A tyrosine, set on a helix among leucines, serines and methionines, marked the site on bacterial Xaa-Pro dipeptidase where a 70-residue minibinder was modelled. Nothing here was measured: the structures and all effects on binding came from a structure prediction model and are best read as plausible guesses.

Target sequence: MTAVTARLPEQFADLEPFARIWSLETGQQRWEQRLRSTMAELQAFYDAVFPRAEAILEYLDPLPLDDLPDQAINLMRLLYSLSIVSMATDLFKQPKTPDSGATYLDWVIEPFP

Starting binder: GKRKYSKKEINDLLFESEDLQMIADIGKISDVKKYKRFRKRVKKALDAGVESRILWLAYRLFKLVLKNYN

Backbone model:
């Protein structure tokens, strides 16, 4: 039996390498990870995780958000990263938000989880 | 749909305001009225046949998160 702490449920074990990088606790951490990533790294993350997004959401849909197990929290965080990475890959075509009022973010509230 | 949003209009929806930053970071739930207004705009775009993967993901994440705010 493995002693390694799995971040994700077994159904999503193939995404574990991405969760170690991207399933980060805070929005600031996820934003900073995007900024220090190359476009190739961002594209690889997007290409691996986005096709699984519907299955991840279906896994999360029946769970009570005020009582999530750690692996479900890590899935939520993975999706949060996917949302900001998708803007870089599909919209900006660069890691940094273009100069249009969003190049510096003040975080107001951290998402639940 | 009857009307499709241009790439520029989608970009403006998703990027050019504090509302659009909430798609990229679900944690900016600082103004419930802006949040609900933004969700309505995203749904309107989806109903008009805009099939951007970004809009779909934002809508699904907002629906998931908002279960606790209904």
């Amino acid at each position: 039996m493995t002693a390694v702490t799995a971040r994700l449920p077994e159904q999503f074990a193939d995404l574990e390498p991405f969760a170690r990088i991207w399933s980060l606790e805070t929005g600031q951490q996820r934003w900073e990870q995007r900024l220090r990533s190359t476009m190739a790294e961002l594209q690889a993350f997007y290409d691996a995780v986005f096709p699984r997004a519907e299955a991840i959401l279906e896994y999360l849909d029946p769970l009570p958000l005020d009582d999530l197990p750690d692996q479900a929290i890590n899935l939520m965080r993975l999706l949060y990263s996917l949302s900001i990475v998708s803007m870089a890959t599909d919209l900006f075509k660069q890691p940094k938000t273009p100069d249009s009022g969003a190049t510096y973010l003040d975080w107001v509230i951290e998402p639940f989880p | 749909g009857k009307r499709k949003y241009s790439k520029k209009e989608i970009n403006d929806l998703l990027f050019e305001s504090e509302d659009l930053q909430m798609i990229a970071d679900i944690g900016k739930i600082s103004d419930v009225k802006k949040y609900k207004r933004f969700r309505k705009r995203v749904k309107k775009a989806l109903d008009a046949g805009v099939e951007s993967r970004i809009l779909w993901l934002a809508y699904r994440l907002f629906k998931l998160v908002l279960k606790n705010y209904n």

That tyrosine, target Y80, met I26 in a binder loop. The binder's helix 1 lay against target M87 and L91, while helix 3 covered a largely nonpolar stretch, with salt bridges to target D90 and D61. Each mutant was made from the baseline, the best design up to that point, and compared with it. All swaps refer to the binder.

## Mutant 1: G27W

The loop swap G27W was predicted to leave the complex about as stable as before. The glycine had only grazed target I109, E110 and P111, whereas the tryptophan rested on target W107. However, the binder shifted and its I26 left target Y80, so one contact may have offset the other. The baseline stayed.

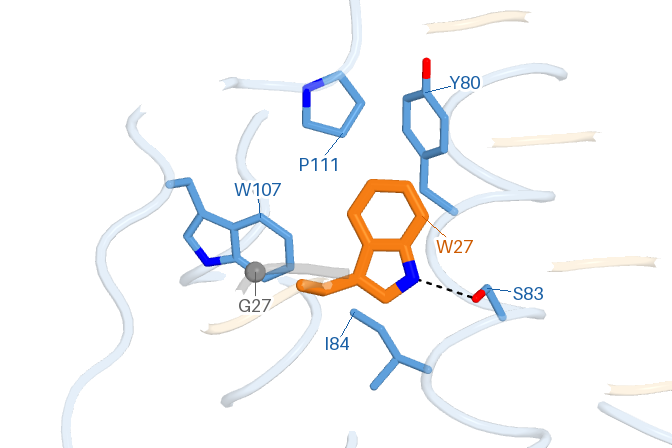
G27W with the old binder overlaid on the new pose, showing the old residue in gray, the new in orange, and target Y80, W107 and P111 in blue. In every panel, a dashed line is a polar contact in that particular model; the text follows the consensus of the predictions, so the two can differ.

## Mutant 2: R53A, R60K, L61Y

Together, R53A, R60K and L61Y in helix 3 were predicted to destabilize the complex, and were dropped. Binder R53 had paired with target D90 and touched Y46 and F50, binder R60 had paired with target D61, and binder L61 had leaned on target L79. No reliable pose emerged, leaving disrupted salt bridges and crowding by the tyrosine as possible causes.

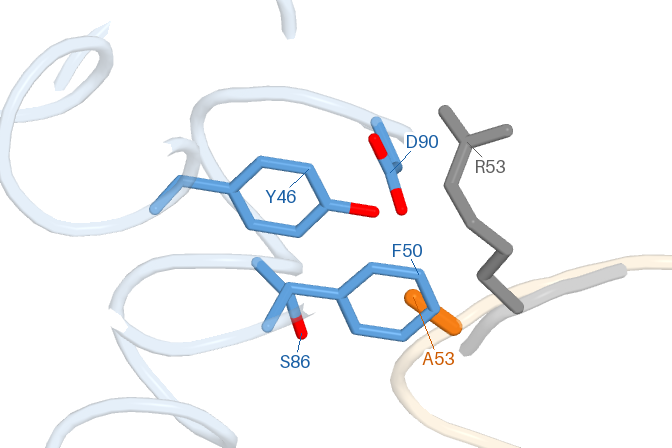
R53A beside target Y46, F50, S86 and D90.

## Mutant 3: R53T

On its own, R53T made little difference to predicted stability and was not kept. Threonine lacks the charge and reach that arginine used at target D90 and Y46, so those contacts may have been dispensable. The mutant could not be placed with confidence, which made that reading tentative.

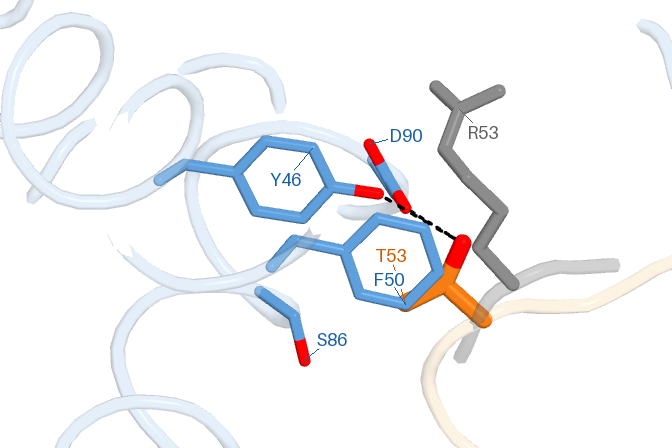
R53T beside target Y46, F50, S86 and D90.

## Mutant 4: F15L, I26V

Pairing F15L in helix 1 with I26V in the loop was predicted to stabilize the complex greatly, and both entered the baseline. Binder position 15 moved from target M87, T97, P98 and A102 to F92, and position 26 from target Y80 to M76. As the pose shifted, binder E18 gained a salt bridge to target R34 and a hydrogen bond to T97, and binder Q21 bonded to target S83. The smaller side chains may have let helix 1 settle better, though neither swap was tested alone.

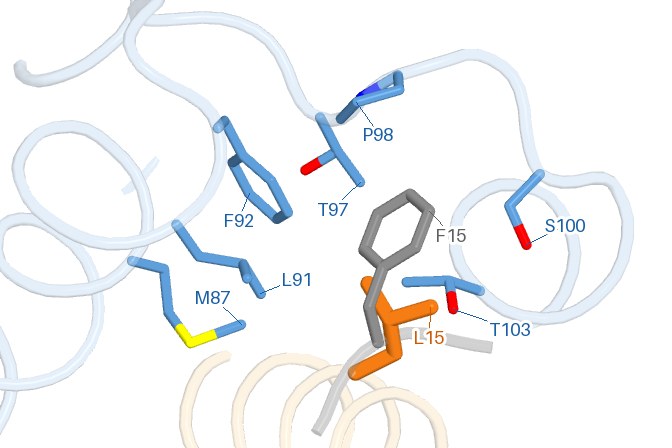
F15L among target M87, L91, F92 and T97.

## Mutant 5: D25E, V26I, L61W

The loop swaps D25E and V26I, with L61W in helix 3, were predicted to destabilize the complex severely and were discarded. Binder D25 had made little contact, but V26 had touched target M76, and binder L61 had fitted against target L79 and Y80. Tryptophan may have been too bulky there, though without a dependable pose the cause remained open.

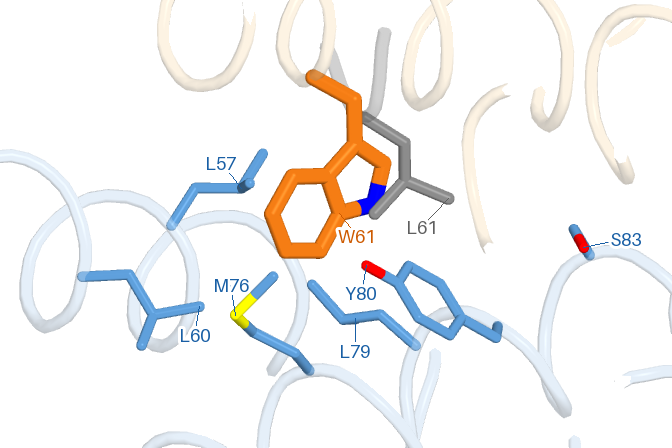
L61W among target M76, L79, Y80 and S83.

## Mutant 6: A24L

A24L, in the loop, was predicted to stabilize the complex and was carried forward. Like alanine, leucine lay on target Y80 while its backbone bonded to target R30. New contacts appeared elsewhere: binder D25 reached target T26 and the G27 backbone, and binder V65 met target Y80. The larger nonpolar side chain probably covered the tyrosine ring better and helped seat the loop.

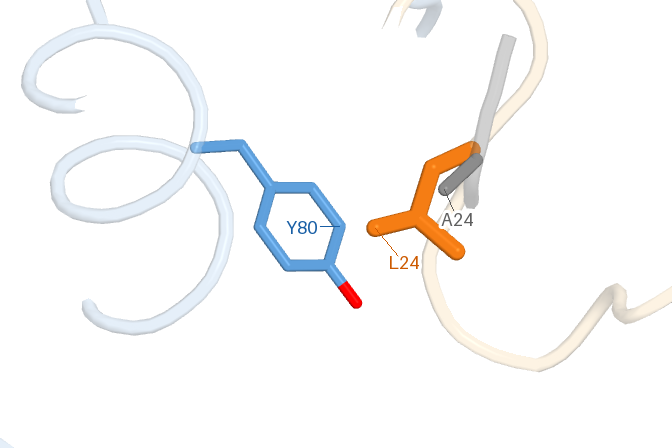
A24L next to target Y80.

## Mutant 7: K8P, V26T

Predicted stability held about level with K8P in helix 1 and V26T in the loop, so the baseline stood. Proline gave up the lysine's contact with target Y104. Threonine traded valine's packing against target I73, M76 and Y80 for hydrogen bonds to target E25 and R77. These polar gains may have balanced the losses, which included a salt bridge from binder D25 to target R30.

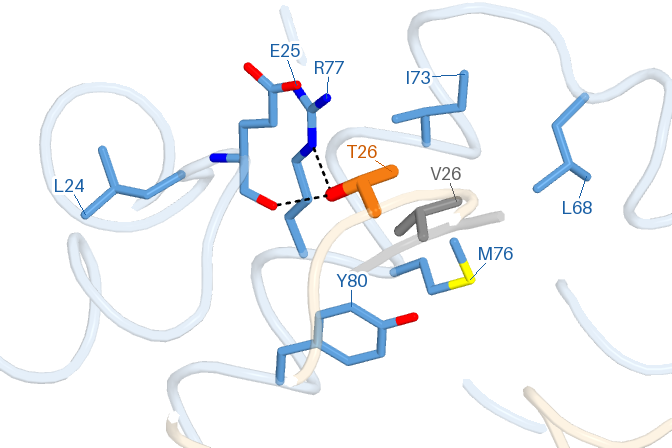
V26T among target E25, I73, M76, R77 and Y80.

## Mutant 8: E18R

Reversing a charge in helix 1, E18R was predicted to destabilize the complex and was set aside. Glutamate had paired with target R34 and accepted a hydrogen bond from target T97. Arginine made neither interaction, lying against target W31 and M87, and binder L14, L15 and D25 each lost a contact. This single swap suggested that the area around target R34 preferred an acidic partner.

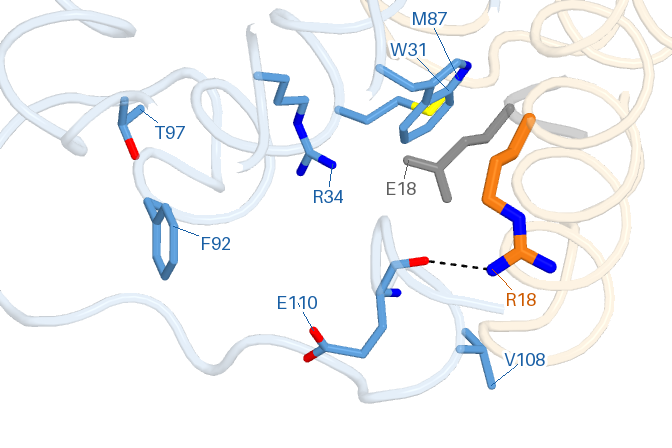
E18R among target W31, R34, M87 and T97.

## Mutant 9: R60Y, L61D, L64A

A large destabilization was predicted for R60Y, L61D and L64A, all in helix 3, and none was retained. Binder R60 had formed a salt bridge with target E54, while the two leucines had covered target L79, Y80 and L60. The new pose was uncertain, but losing an ion pair, putting a charge against nonpolar surface and shortening a leucine could each have contributed.

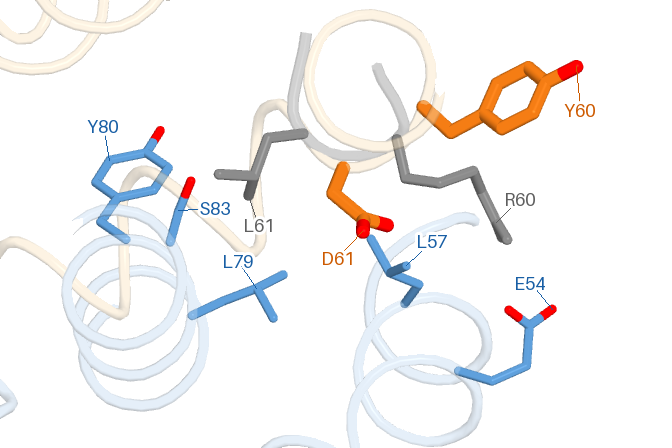
R60Y and L61D overlaid on the earlier pose, with target E54, L57, L79 and Y80.

## Mutant 10: K7L, I10T, K67L

Combining K7L and I10T in helix 1 with K67L in helix 3 was predicted to destabilize the complex sharply, leaving the baseline in place. Of the three, only binder K67 had been well engaged, bonding to the backbone of target D61 and L63, which a leucine side chain cannot do. Binder I10 had no consistent target contact and might have supported the binder's own fold. No trustworthy pose was available to check either idea.

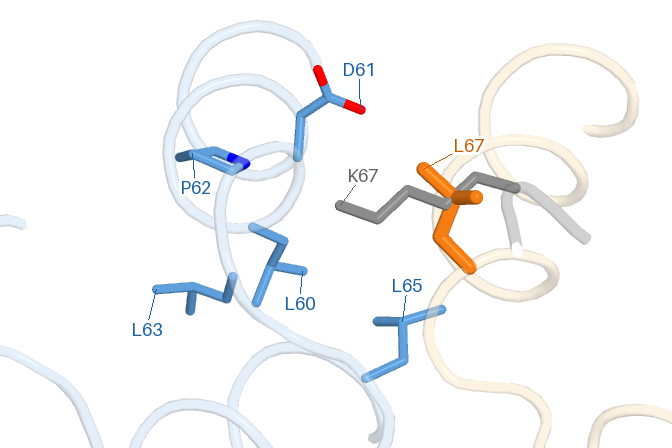
K67L overlaid on the earlier pose, with target D61, L63 and L65.

## Mutant 11: E51Q, L64A

With E51Q in the loop before helix 3 and L64A within that helix, the complex was predicted to be strongly destabilized, and neither was kept. Binder position 51 made little contact before or after. Alanine lost the leucine's hold on target L60, the binder shifted, and its V26 left target I73 and Y80. Reduced packing at position 64 seemed the likelier cause, although the swaps were not separated.

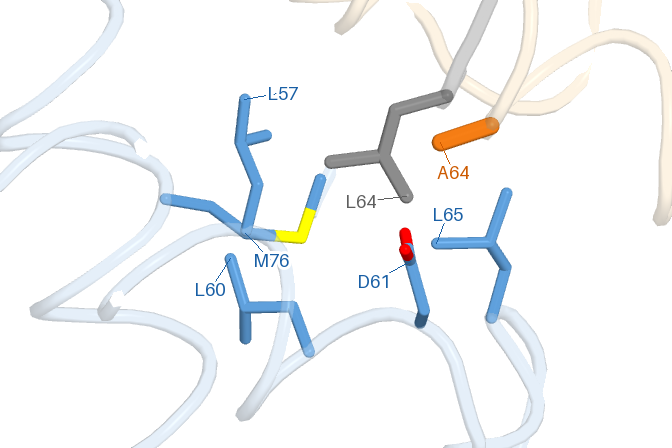
L64A among target L60, D61, L65 and M76.

## Mutant 12: L14K, Q21L, N68K

L14K and Q21L in helix 1, with N68K near the binder's end, were predicted to stabilize the complex and made the new baseline. Binder K14 still lay on target M87 and L91, presumably through its hydrocarbon stem. Binder L21 replaced a hydrogen bond to target S83 with packing, and binder K68 only brushed target D66. Nearby, binder K67 gained a salt bridge to target D61 but lost L63 and L65. These trades did not single out a cause.

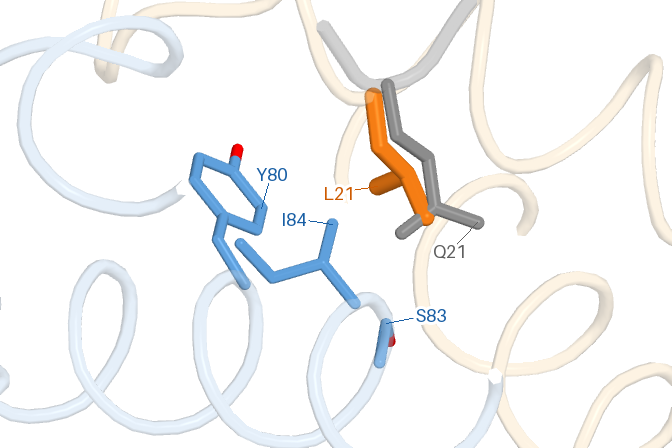
Q21L beside target Y80, S83 and I84.

## Mutant 13: L15I, L64R

The pair L15I in helix 1 and L64R in helix 3 was predicted to destabilize the complex and went no further. Arginine kept contact with target L60 and added others, including a salt bridge to target D61, but binder K67 lost its own bridge to that aspartate. Isoleucine only skimmed target F92, and binder L21 and I54 also lost contacts. Competition for one acid and looser packing may have outweighed the gains.

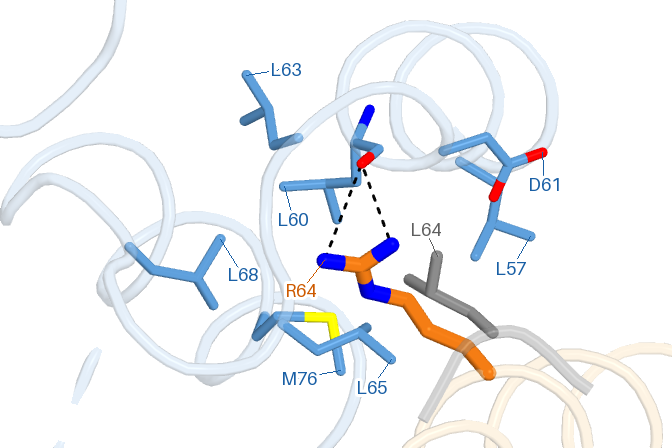
L64R among target L60, D61, L65 and M76.

## Mutant 14: L24I, K67L

Destabilization was predicted for L24I in the loop together with K67L in helix 3, so both were dropped. Isoleucine stayed on target Y80 but lost the backbone hydrogen bond to target R30, and binder V26 came away from target I73 and M76. Binder L67 touched target L65 in place of lysine's polar links to target D61. Branching near the backbone may have disturbed the loop, but either swap could have been responsible.

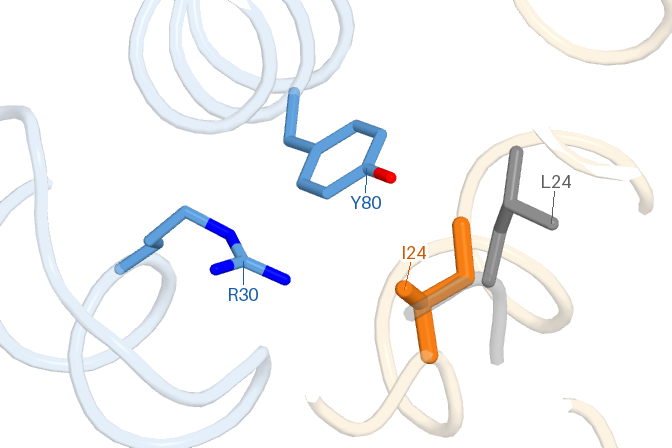
L24I beside target R30 and Y80.

## Mutant 15: L15F, S17Y, M22F

Three aromatic swaps in helix 1, L15F, S17Y and M22F, were predicted to stabilize the complex and joined the baseline. The restored binder F15 reached target L91, T97 and L105 as well as F92. Binder Y17 packed against target S83 and hydrogen-bonded to it, where serine had hardly reached the target. Binder F22 kept target W31 and added Q28. The rings probably filled spare room, and their joint gain suggested that leucine at position 15 had not been essential.

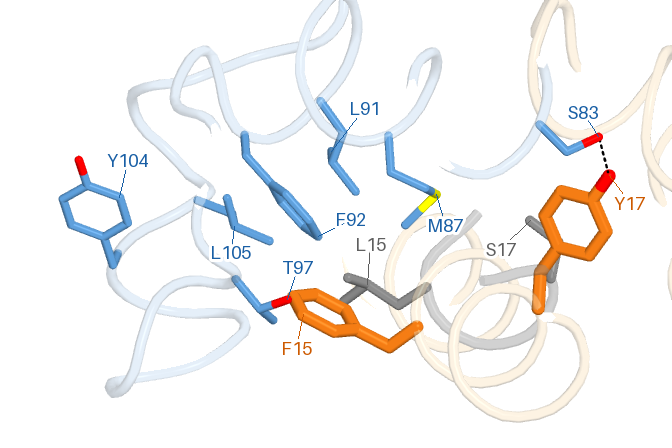
L15F and S17Y among target S83, L91, F92, T97 and L105.

## Mutant 16: E18P, V26M, I54G

E18P in helix 1, V26M in the loop and I54G in helix 3 were predicted to destabilize the complex heavily and were rejected. Proline lost the links to target R34 and T97, methionine left the patch of target I73, M76 and Y80, and glycine gave up most of the packing on target S86, M87 and D90. The pose shifted too. Proline and glycine tend to weaken helices, which may have compounded the losses.

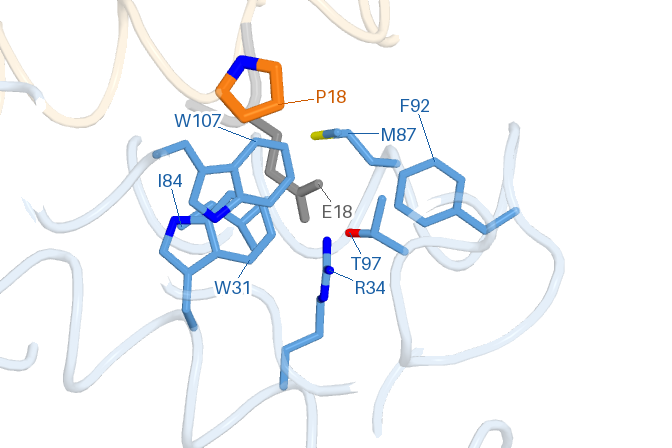
E18P among target W31, R34, M87, T97 and W107.

## Mutant 17: E18D, L21S, R53H

The complex was predicted to be greatly destabilized by E18D and L21S in helix 1 with R53H in helix 3, and the baseline held. Aspartate still paired with target R34 but no longer reached T97 or I84. Serine exchanged packing on target S83 and I84 for a hydrogen bond to S83, while histidine kept target F50 and bonded to Y46. Binder F15 and D25 also lost contacts. The new hydrogen bonds apparently did not make up for reduced reach and packing.

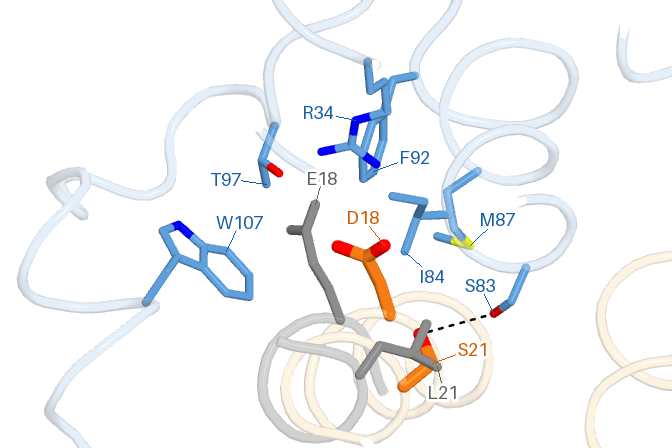
E18D and L21S among target R34, S83, I84 and T97.

## Mutant 18: E51S

The loop swap E51S was predicted neither to stabilize nor to destabilize the complex appreciably, and was not adopted. Serine lost glutamate's contact with target P113, and binder F15 slipped off target L105. Both contacts therefore seemed minor, adding to the suspicion that L64A had caused the loss in mutant 11.

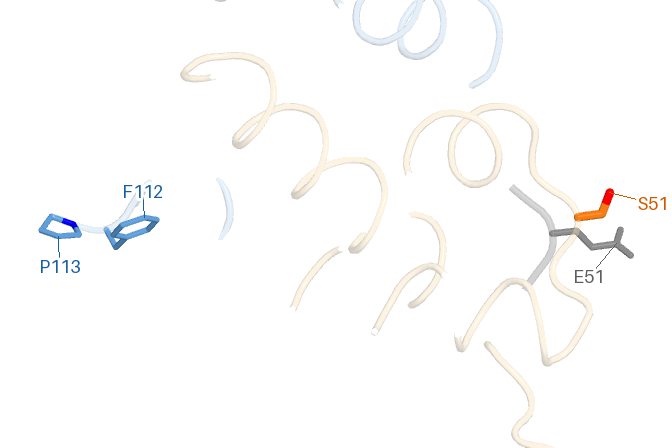
E51S beside target F112 and P113.

## The resulting design

Mutant 15 was the best design overall, predicted to form a far more stable complex than the starting binder, with a confidently modelled interface. It carried L14K, S17Y, Q21L, M22F, A24L, I26V and N68K, with position 15 back at phenylalanine.

Final binder: GKRKYSKKEINDLKFEYEDLLFILDVGKISDVKKYKRFRKRVKKALDAGVESRILWLAYRLFKLVLKKYN

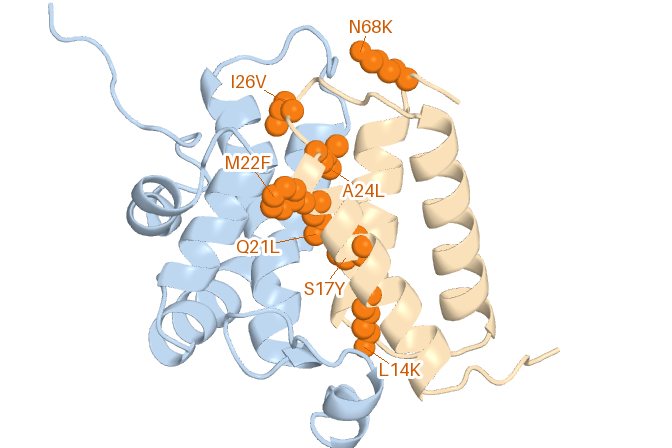
The whole final complex, with the target in pale blue, the binder in pale orange and side chains that differ from the start as orange spheres.

The predictions favored a binder that surrounded target Y80 with nonpolar side chains: L24 and V26 from the loop, and L61 and V65 from helix 3. Single swaps gave the clearest support to leucine over alanine at binder position 24, and to glutamate over arginine at 18, facing target R34 and T97. Grouped swaps favored aromatic rings at binder positions 15, 17 and 22, with leucine at 21. Along helix 3, the favored designs kept nonpolar I54, W56, L57 and L64, with binder R60 and K67 facing target E54 and D61.

Binder position 51 tolerated serine, and positions 26 and, less certainly, 53 appeared to tolerate threonine. The predictions disfavored a positive charge at binder position 18. On evidence from combined swaps only, they also argued against aspartate or proline at 18, isoleucine at 24, an aromatic or acidic residue at 61, leucine at 67, and very small side chains at 21, 54 or 64.